The nanobody covered a mostly helical surface of the antibiotic biosynthesis monooxygenase from Nitrososphaeria, where exposed hydrophobic side chains lie among acidic and basic ones. The structures and effects described here are all model predictions, and none was checked by experiment.

Target sequence: MEKTNENSSFRVLATLEAKSESRQELMDFLVSLVIPARKEEGNISYDLYRSTQNPNEFLFDEVWRTKGDFDRHYDSLKSQNNRERVRGLLAKPLEINTYLRVTE

Starting nanobody: QVQLQESGGGLVQAGGSLRLSCTYSGQTYGGPLLGWFRQAPGKERETVATITYAFGFTQYADAVKGRFTISRDNAKDTVYLEMNSLKPEDTAVYYCASERVTPRRDSEENWGQGTQVTVSS

Modelled complex:
């Protein structure tokens, strides 16, 4: 099956690194985001990975129909009032990078 | 197998409060994501609130934020929904459910039979 309509989609890679003692607590929170995000208008995919090189590092690989769909998602996350608790679990600030697909 | 049983529904006047309870049992997965869902007549089921089993992270639909509180008591295998400042729009059948994350858009759900909440004006 051809992948013809994804060239204009908006991809987000978000990296989070837990403090060693907080890895499981952070993972519990991150997993909790997946089902709700996949139900949001404009979400194409939303997947969570753990690094094979650093067991405290997690990656969200998100694909959205538009940047606006991602922005609405991110604003919704900020409104859930988990920021202080989650910030305390991280070894480093959250890193978000965005991409447009260049291949088919 | 996960089994879920809701209780606590009923008729209440607008502005009132209710507390829903859901007792769950199951061996396998230890409740990945537990939650309350609702379905009004002629509408699709929607998520109301979720809570993680292990560390208790919660999330709420915008429509109920600030008015509803989800909590759990793992010693009693029970999840609760405290519903305050109820509005007629909250009228629905409320379901307790567990959802399991799958590799893509598929999710596996186990539902209770539901409890009716009716909010009169």
């Amino acid at each position: 099956m051809e992948k013809t309509n994804e060239n204009s989609s908006f991809r987000v890679l978000a990296t989070l690194e837990a403090k060693s003692e907080s890895r499981q607590e952070l993972m519990d929170f991150l997993v909790s985001l997946v089902i709700p995000a996949r139900k949001e208008e404009g979400n194409i995919s939303y997947d969570l990975y753990r690094s094979t090189q650093n067991p405290n590092e997690f990656l969200f690989d998100e694909v959205w129909r538009t940047k606006g769909d991602f922005d609405r998602h991110y604003d919704s996350l900020k409104s859930q009032n988990n920021r202080e608790r989650v910030r305390g679990l991280l070894a480093k600030p959250l890193e978000i990078n965005t991409y447009l697909r260049v291949t088919e | 197998q996960v089994q879920l049983q809701e209780s606590g529904g009923g008729l209440v006047q607008a502005g009132g409060s209710l507390r829903l309870s859901c007792t769950y049992s199951g061996q396998t997965y230890g409740g990945p994501l537990l939650g309350w869902f609702r379905q009004a007549p002629g509408k699709e089921r929607e998520t109301v609130a979720t809570i993680t089993y292990a560390f208790g992270f919660t999330q709420y639909a915008d429509a109920v934020k600030g008015r509803f509180t989800i909590s759990r008591d793992n010693a009693k295998d029970t999840v609760y929904l405290e519903m305050n400042s109820l509005k007629p729009e909250d009228t629905a059948v409320y379901y307790c459910a567990s959802e399991r994350v799958t590799p893509r858009r598929d999710s596996e759900e186990n539902w209770g039979q539901g409890t009716q909440v009716t909010v009169s004006s």

Numbering runs sequentially along each chain and follows no antibody scheme. Every swap was in the nanobody, and each mutant was compared with the parent sequence, meaning the best design up to that point.

The first mutant was p.Val101Leu in CDR3, where valine rested against the target's Val34 and Ile35. Computed binding went up, and this became the parent sequence. Leucine kept the same partners, and its extra reach probably filled the hydrophobic patch better, although the binder's Arg105 now sat near the like-charged target Arg38.

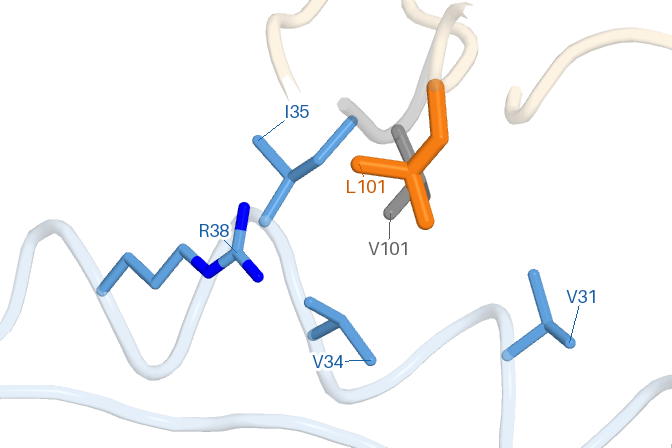
The p.Val101Leu swap near target Val34 and Ile35, with the old side chain gray, the new one orange and target residues blue. Dashes in these pictures mark polar contacts in a single prediction; a bond that most other predictions lack is treated as absent in the text.

In p.Leu33Tyr/p.Thr52Ser, the CDR1 leucine had lain against target Ser32 and Pro36, while the CDR2 threonine both touched and hydrogen-bonded to target Asp28. The pair was predicted to weaken binding greatly, and no reliable pose emerged. Tyrosine may have been too bulky, but this mutant could not separate the swaps.

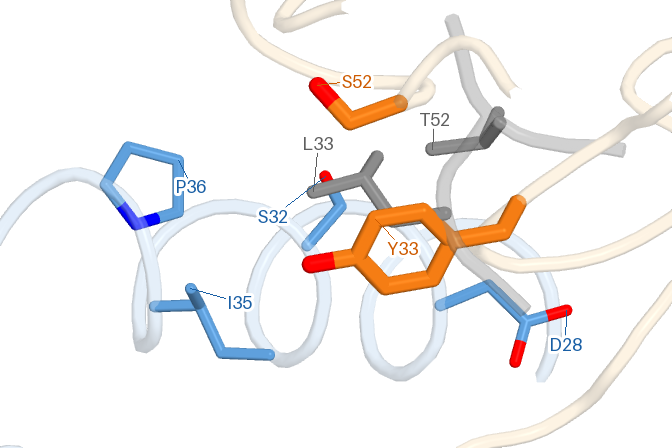
The p.Leu33Tyr/p.Thr52Ser swaps with target Asp28, Ser32 and Pro36.

The same CDR1 swap appeared in p.Leu33Tyr/p.Phe57Ile, which also replaced a CDR2 ring nestled against target Glu25, Phe29 and Arg85. Computed binding fell steeply, leaving the placement uncertain. Isoleucine lacks a flat face for the target's phenylalanine and arginine, though Tyr33 could equally have been responsible.

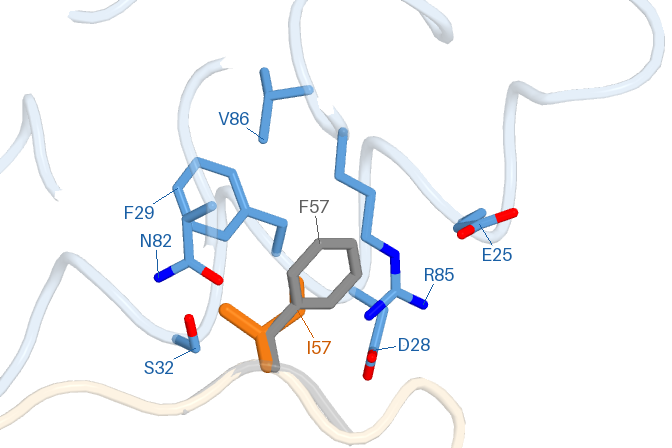
The p.Phe57Ile swap overlaid on the parent pose, near target Glu25, Phe29 and Arg85.

Next, p.Phe57Tyr/p.Leu101Ile added a hydroxyl to that ring and reshaped the side chain lying on target Val34 and Ile35. Together they were predicted to diminish binding severely, with no trustworthy complex. Both swaps were chemically modest, so at least one site may demand a close fit.

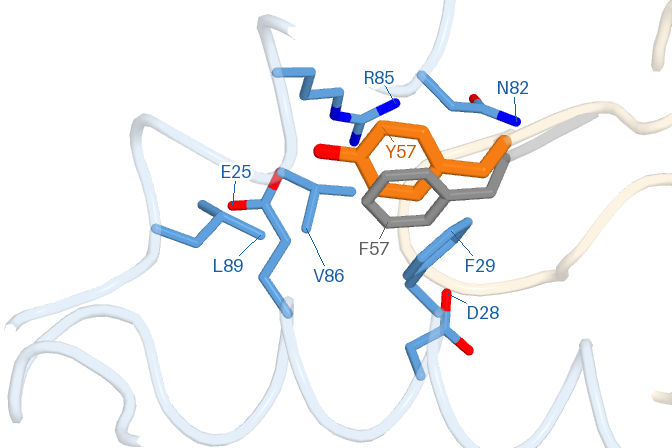
The p.Phe57Tyr swap overlaid on the parent pose, near target Glu25, Phe29 and Arg85.

With p.Ala54Pro, the change fell on a CDR2 alanine that only grazed target Asp28. Computed binding dropped sharply, and the nanobody could not be placed with confidence. Proline restricts the backbone and may have distorted the turn carrying the binder's Phe55.

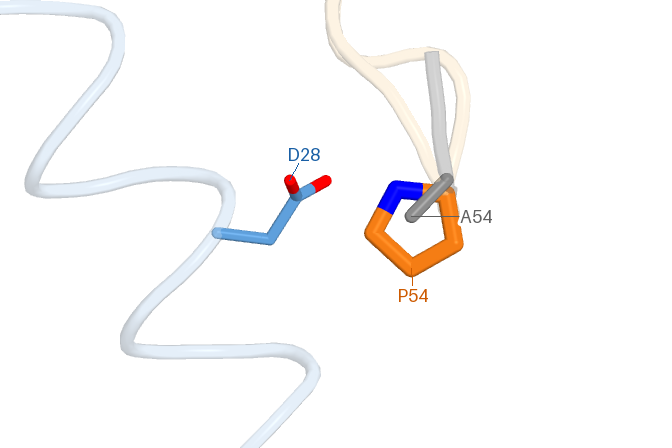
The p.Ala54Pro swap overlaid on the parent pose, beside target Asp28.

The mutant p.Arg105Gly removed a CDR3 side chain that formed a salt bridge with target Asp47 but lay close to target Arg38, to which its backbone hydrogen-bonded. This was predicted to weaken binding substantially, and the pose became unreliable. In this parent, losing the bridge or loosening the loop may have outweighed any relief from repulsion.

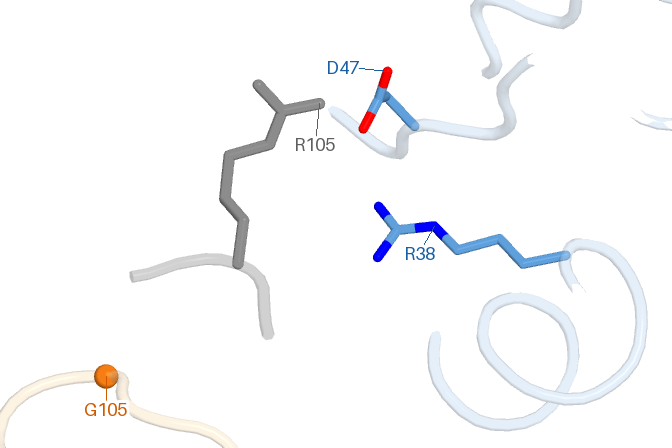
The p.Arg105Gly swap overlaid on the parent pose, with target Arg38 and Asp47.

In p.Leu101Gln, an amide replaced the leucine touching target Val34 and Ile35. Computed binding went far down, with no dependable arrangement of the chains. Glutamine is similar in size, so its polarity was the likely problem on this hydrophobic patch.

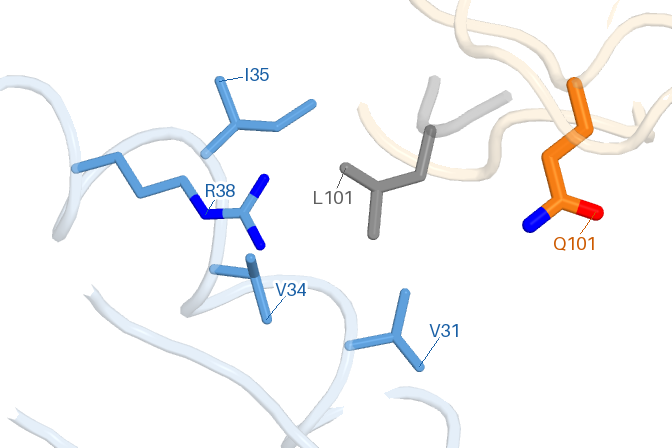
The p.Leu101Gln swap overlaid on the parent pose, near target Val34 and Ile35.

Then p.Glu109Asp shortened the CDR3 acid that paired with target Lys39. It was predicted to diminish binding heavily, and no convincing pose remained. The charge was unchanged, suggesting that the salt bridge needed glutamate's reach.

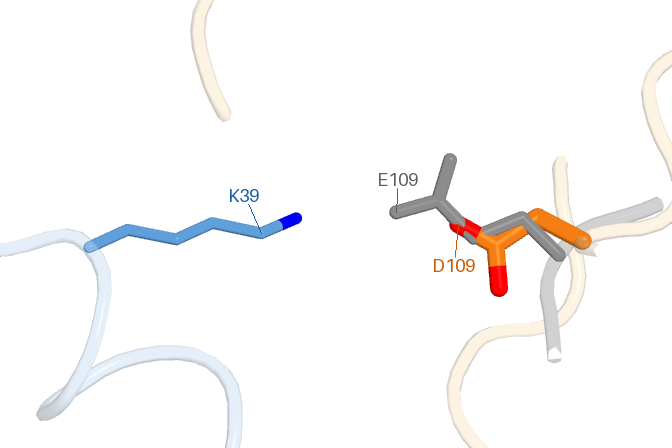
The p.Glu109Asp swap overlaid on the parent pose, with target Lys39.

The swap p.Arg100Ile altered a CDR3 arginine that merely brushed target Ile35. Computed binding plunged, and the docking was uncertain. So faint a contact did not explain the loss.

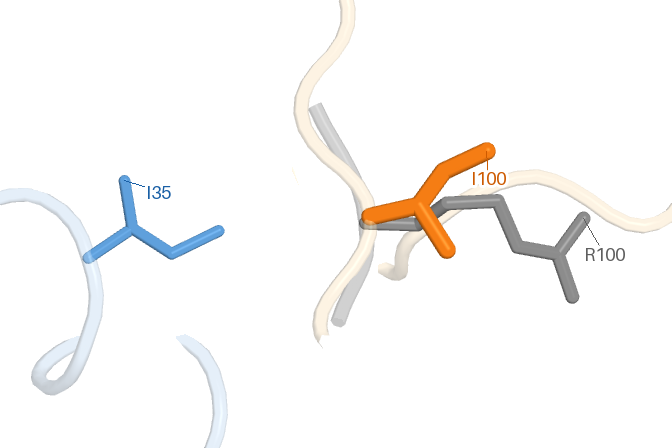
The p.Arg100Ile swap beside target Ile35.

The mutant p.Phe55Asp/p.Leu101Asp put acids in two loops. Phe55 had lain across target Gln24, Glu25 and Asp28, with backbone hydrogen bonds to target Asp28 and Arg85, while Leu101 covered target Val34 and Ile35. The combination was predicted to weaken binding drastically and gave no credible pose. One acid would face other acids and the second a hydrophobic patch, so either could have done the damage.

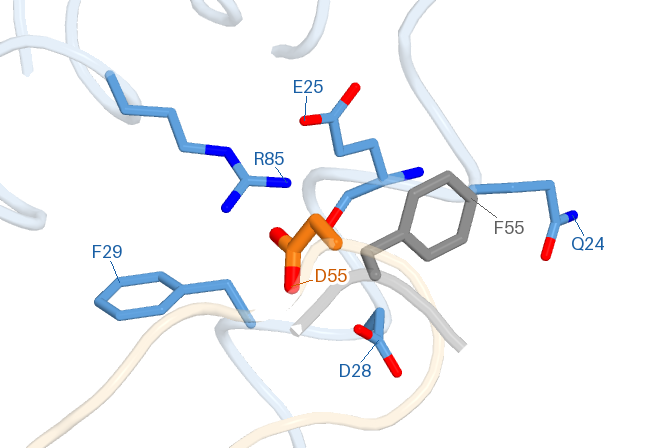
The p.Phe55Asp swap overlaid on the parent pose, near target Gln24, Glu25 and Asp28.

In p.Glu99Arg/p.Leu101Val, position 101 returned to valine, and arginine replaced a CDR3 glutamate that leaned on target Ile35 and salt-bridged to target Lys39. Computed binding went down a long way, without a settled pose. Valine had been compatible with the starting complex, so suspicion fell mainly on placing a positive charge beside the lysine.

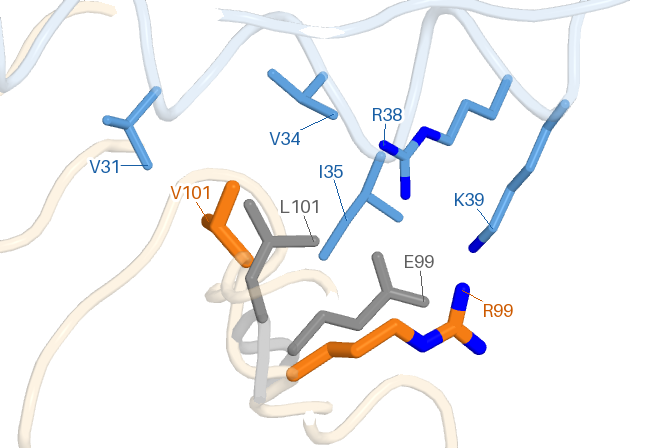
The p.Glu99Arg/p.Leu101Val swaps overlaid on the parent pose, with target Val34, Ile35 and Lys39.

On its own, p.Phe55Ser took away the ring spanning target Gln24, Glu25 and Asp28. It was predicted to diminish binding greatly, leaving the binding mode unresolved. Serine could still offer the same backbone groups, so the ring's broad surface probably mattered.

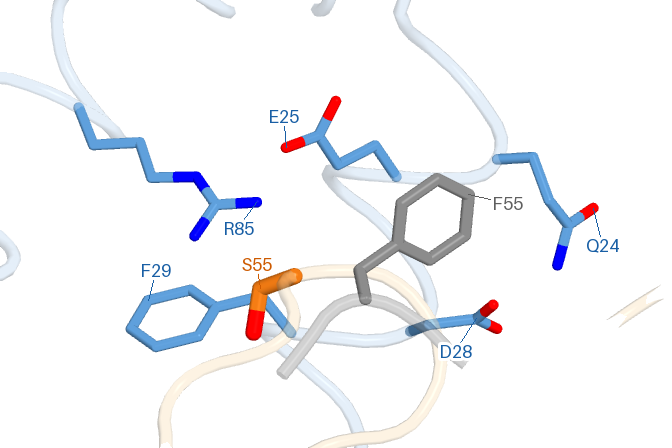
The p.Phe55Ser swap near target Gln24, Glu25 and Asp28.

The pairing p.Thr52Ser/p.Glu99Arg changed the threonine bonded to target Asp28 and the glutamate bridging to target Lys39. Computed binding fell markedly, and no pose could be trusted. Repulsion between the new arginine and that lysine was again plausible, though not isolated.

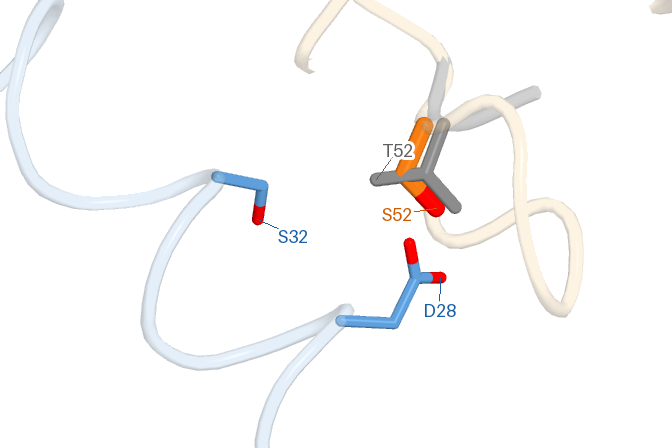
The p.Thr52Ser swap overlaid on the parent pose, with target Asp28 and Ser32.

With p.Arg100Tyr, an aromatic ring replaced the arginine at the edge of target Ile35. This was predicted to weaken binding severely, and the placement was doubtful. Since isoleucine had fared similarly, the arginine may have supported the shape of CDR3 in a way the interface contacts did not reveal.

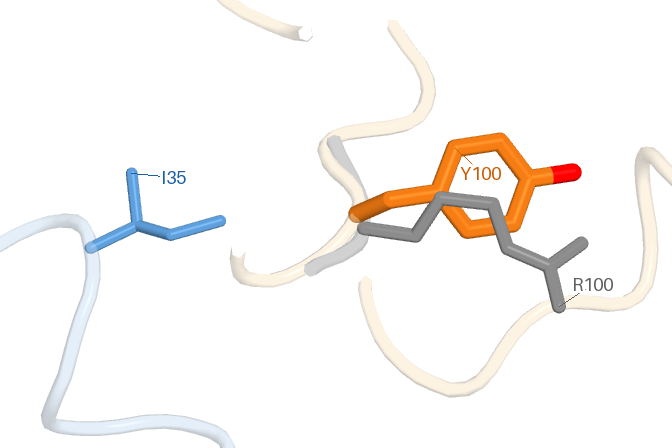
The p.Arg100Tyr swap overlaid on the parent pose, beside target Ile35.

The mutant p.Ala54Arg revisited the alanine that skimmed target Asp28. It was predicted to boost binding and became the parent sequence, retaining Leu101. Arginine made only light contact with target Gln24 and Asp28, with no salt bridge. General attraction to this acidic stretch may have helped, without proline's constraint on the backbone.

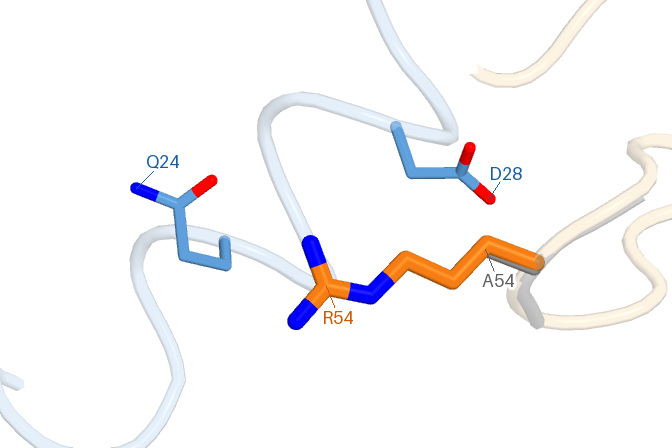
The p.Ala54Arg swap near target Gln24 and Asp28.

Next door, p.Tyr53Lys replaced a CDR2 tyrosine that had no lasting contact with the target. Computed binding went down sharply. Lysine found no steady partner either, while the binder's Pro32 settled against target Val31 and its Thr52 against target Ser32. These contacts did not account for the drop, but the tyrosine may have braced the loops.

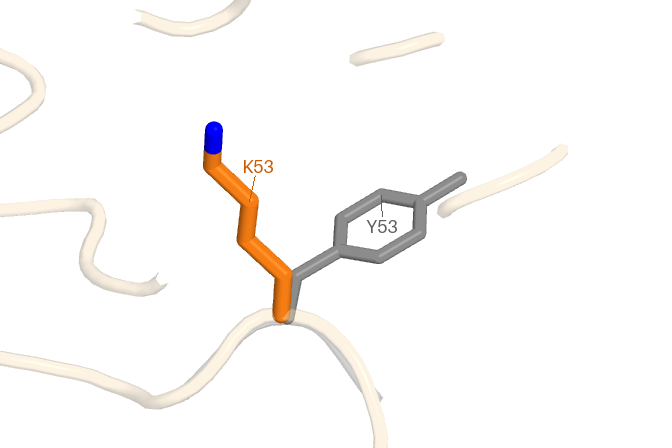
The p.Tyr53Lys swap, with no target residue close enough to be drawn.

In p.Glu99Met/p.Arg105Gly, CDR3 gave up the glutamate that touched target Ile35 and paired with target Lys39, along with the arginine lying between target Arg38 and Asp47. The pair was predicted to strengthen binding greatly and became the parent sequence. Both salt bridges disappeared, as did the like-charge contact, but Met99 still lay on target Ile35 and Gly105 kept the backbone hydrogen bond to target Arg38. The binder's Phe37 now met target Lys39, its Asp62 hydrogen-bonded to target Ser76, and its Leu101 reached target Val31.

A more hydrophobic, less crowded CDR3 may have let the nanobody seat more closely. However, the glycine swap alone had greatly lowered computed binding in a parent lacking Arg54, and methionine was never tried alone, so neither could take sole credit.

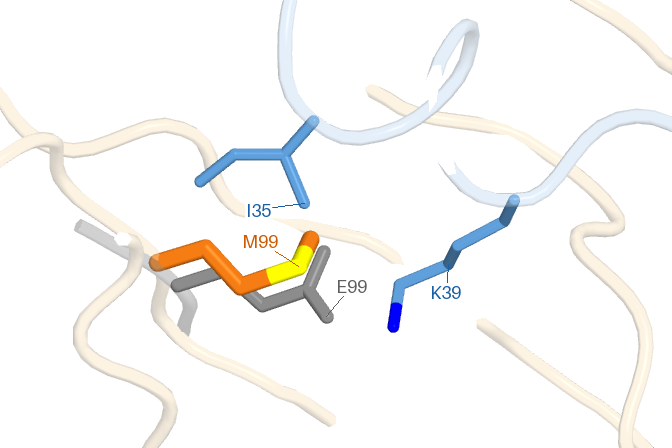
The p.Glu99Met swap with target Ile35 and Lys39.

The single swap p.Thr52Ser removed a methyl group from the threonine that touched and hydrogen-bonded to target Asp28. Computed binding stayed about the same, and the parent sequence was kept. Serine preserved the hydrogen bond but lost the packing, and the binder's Leu101 slipped off target Val31. The hydroxyl seemed sufficient here, which pointed toward Tyr33 and Arg99 as the trouble in the earlier pairings, although those had a different parent.

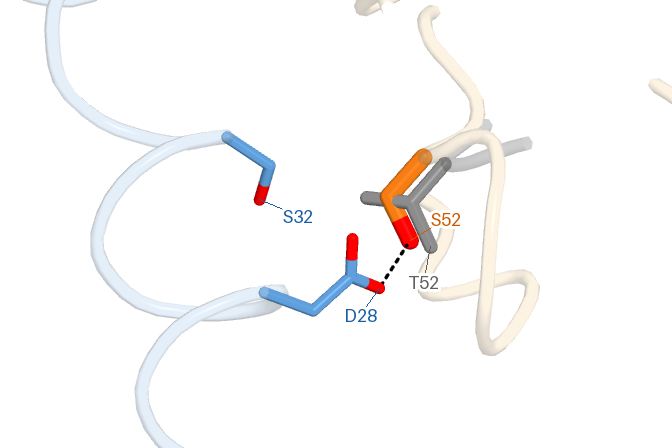
The p.Thr52Ser swap with target Asp28 and Ser32.

The best design overall was p.Ala54Arg/p.Glu99Met/p.Val101Leu/p.Arg105Gly. It was predicted to bind far more strongly than the starting nanobody, and its interface was modelled with confidence.

Final nanobody: QVQLQESGGGLVQAGGSLRLSCTYSGQTYGGPLLGWFRQAPGKERETVATITYRFGFTQYADAVKGRFTISRDNAKDTVYLEMNSLKPEDTAVYYCASMRLTPRGDSEENWGQGTQVTVSS

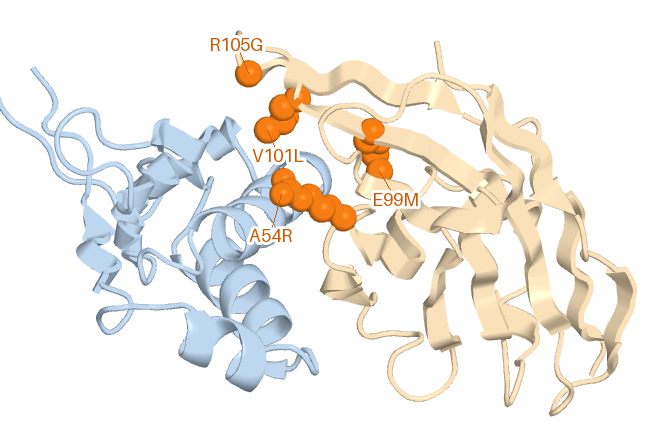
The final complex, with the target pale blue, the binder pale orange and side chains that differ from the start as orange spheres.

For this target, the predictions favored hydrophobic cover over its Val31, Val34 and Ile35, supplied by leucine at binder position 101 and methionine at 99, the latter together with glycine at 105. Along the target's Gln24 to Phe29 stretch and Arg85, they favored keeping the binder's Phe55 and Phe57, with a small hydroxyl side chain at 52 for target Asp28 and arginine at 54. The binder's Leu33 sat against target Ser32 and Pro36, and target Lys39 called for a full-length glutamate at binder position 109.

The predictions disfavored a polar side chain at binder position 101, loss of the ring at 55, proline at 54 and glycine at 105 on its own. Tyrosine at 33 and arginine at 99 also looked unfavorable, though both were tried only in combinations. The binder's Tyr53 and Arg100 were best left in place, even though they made little or no contact with the target.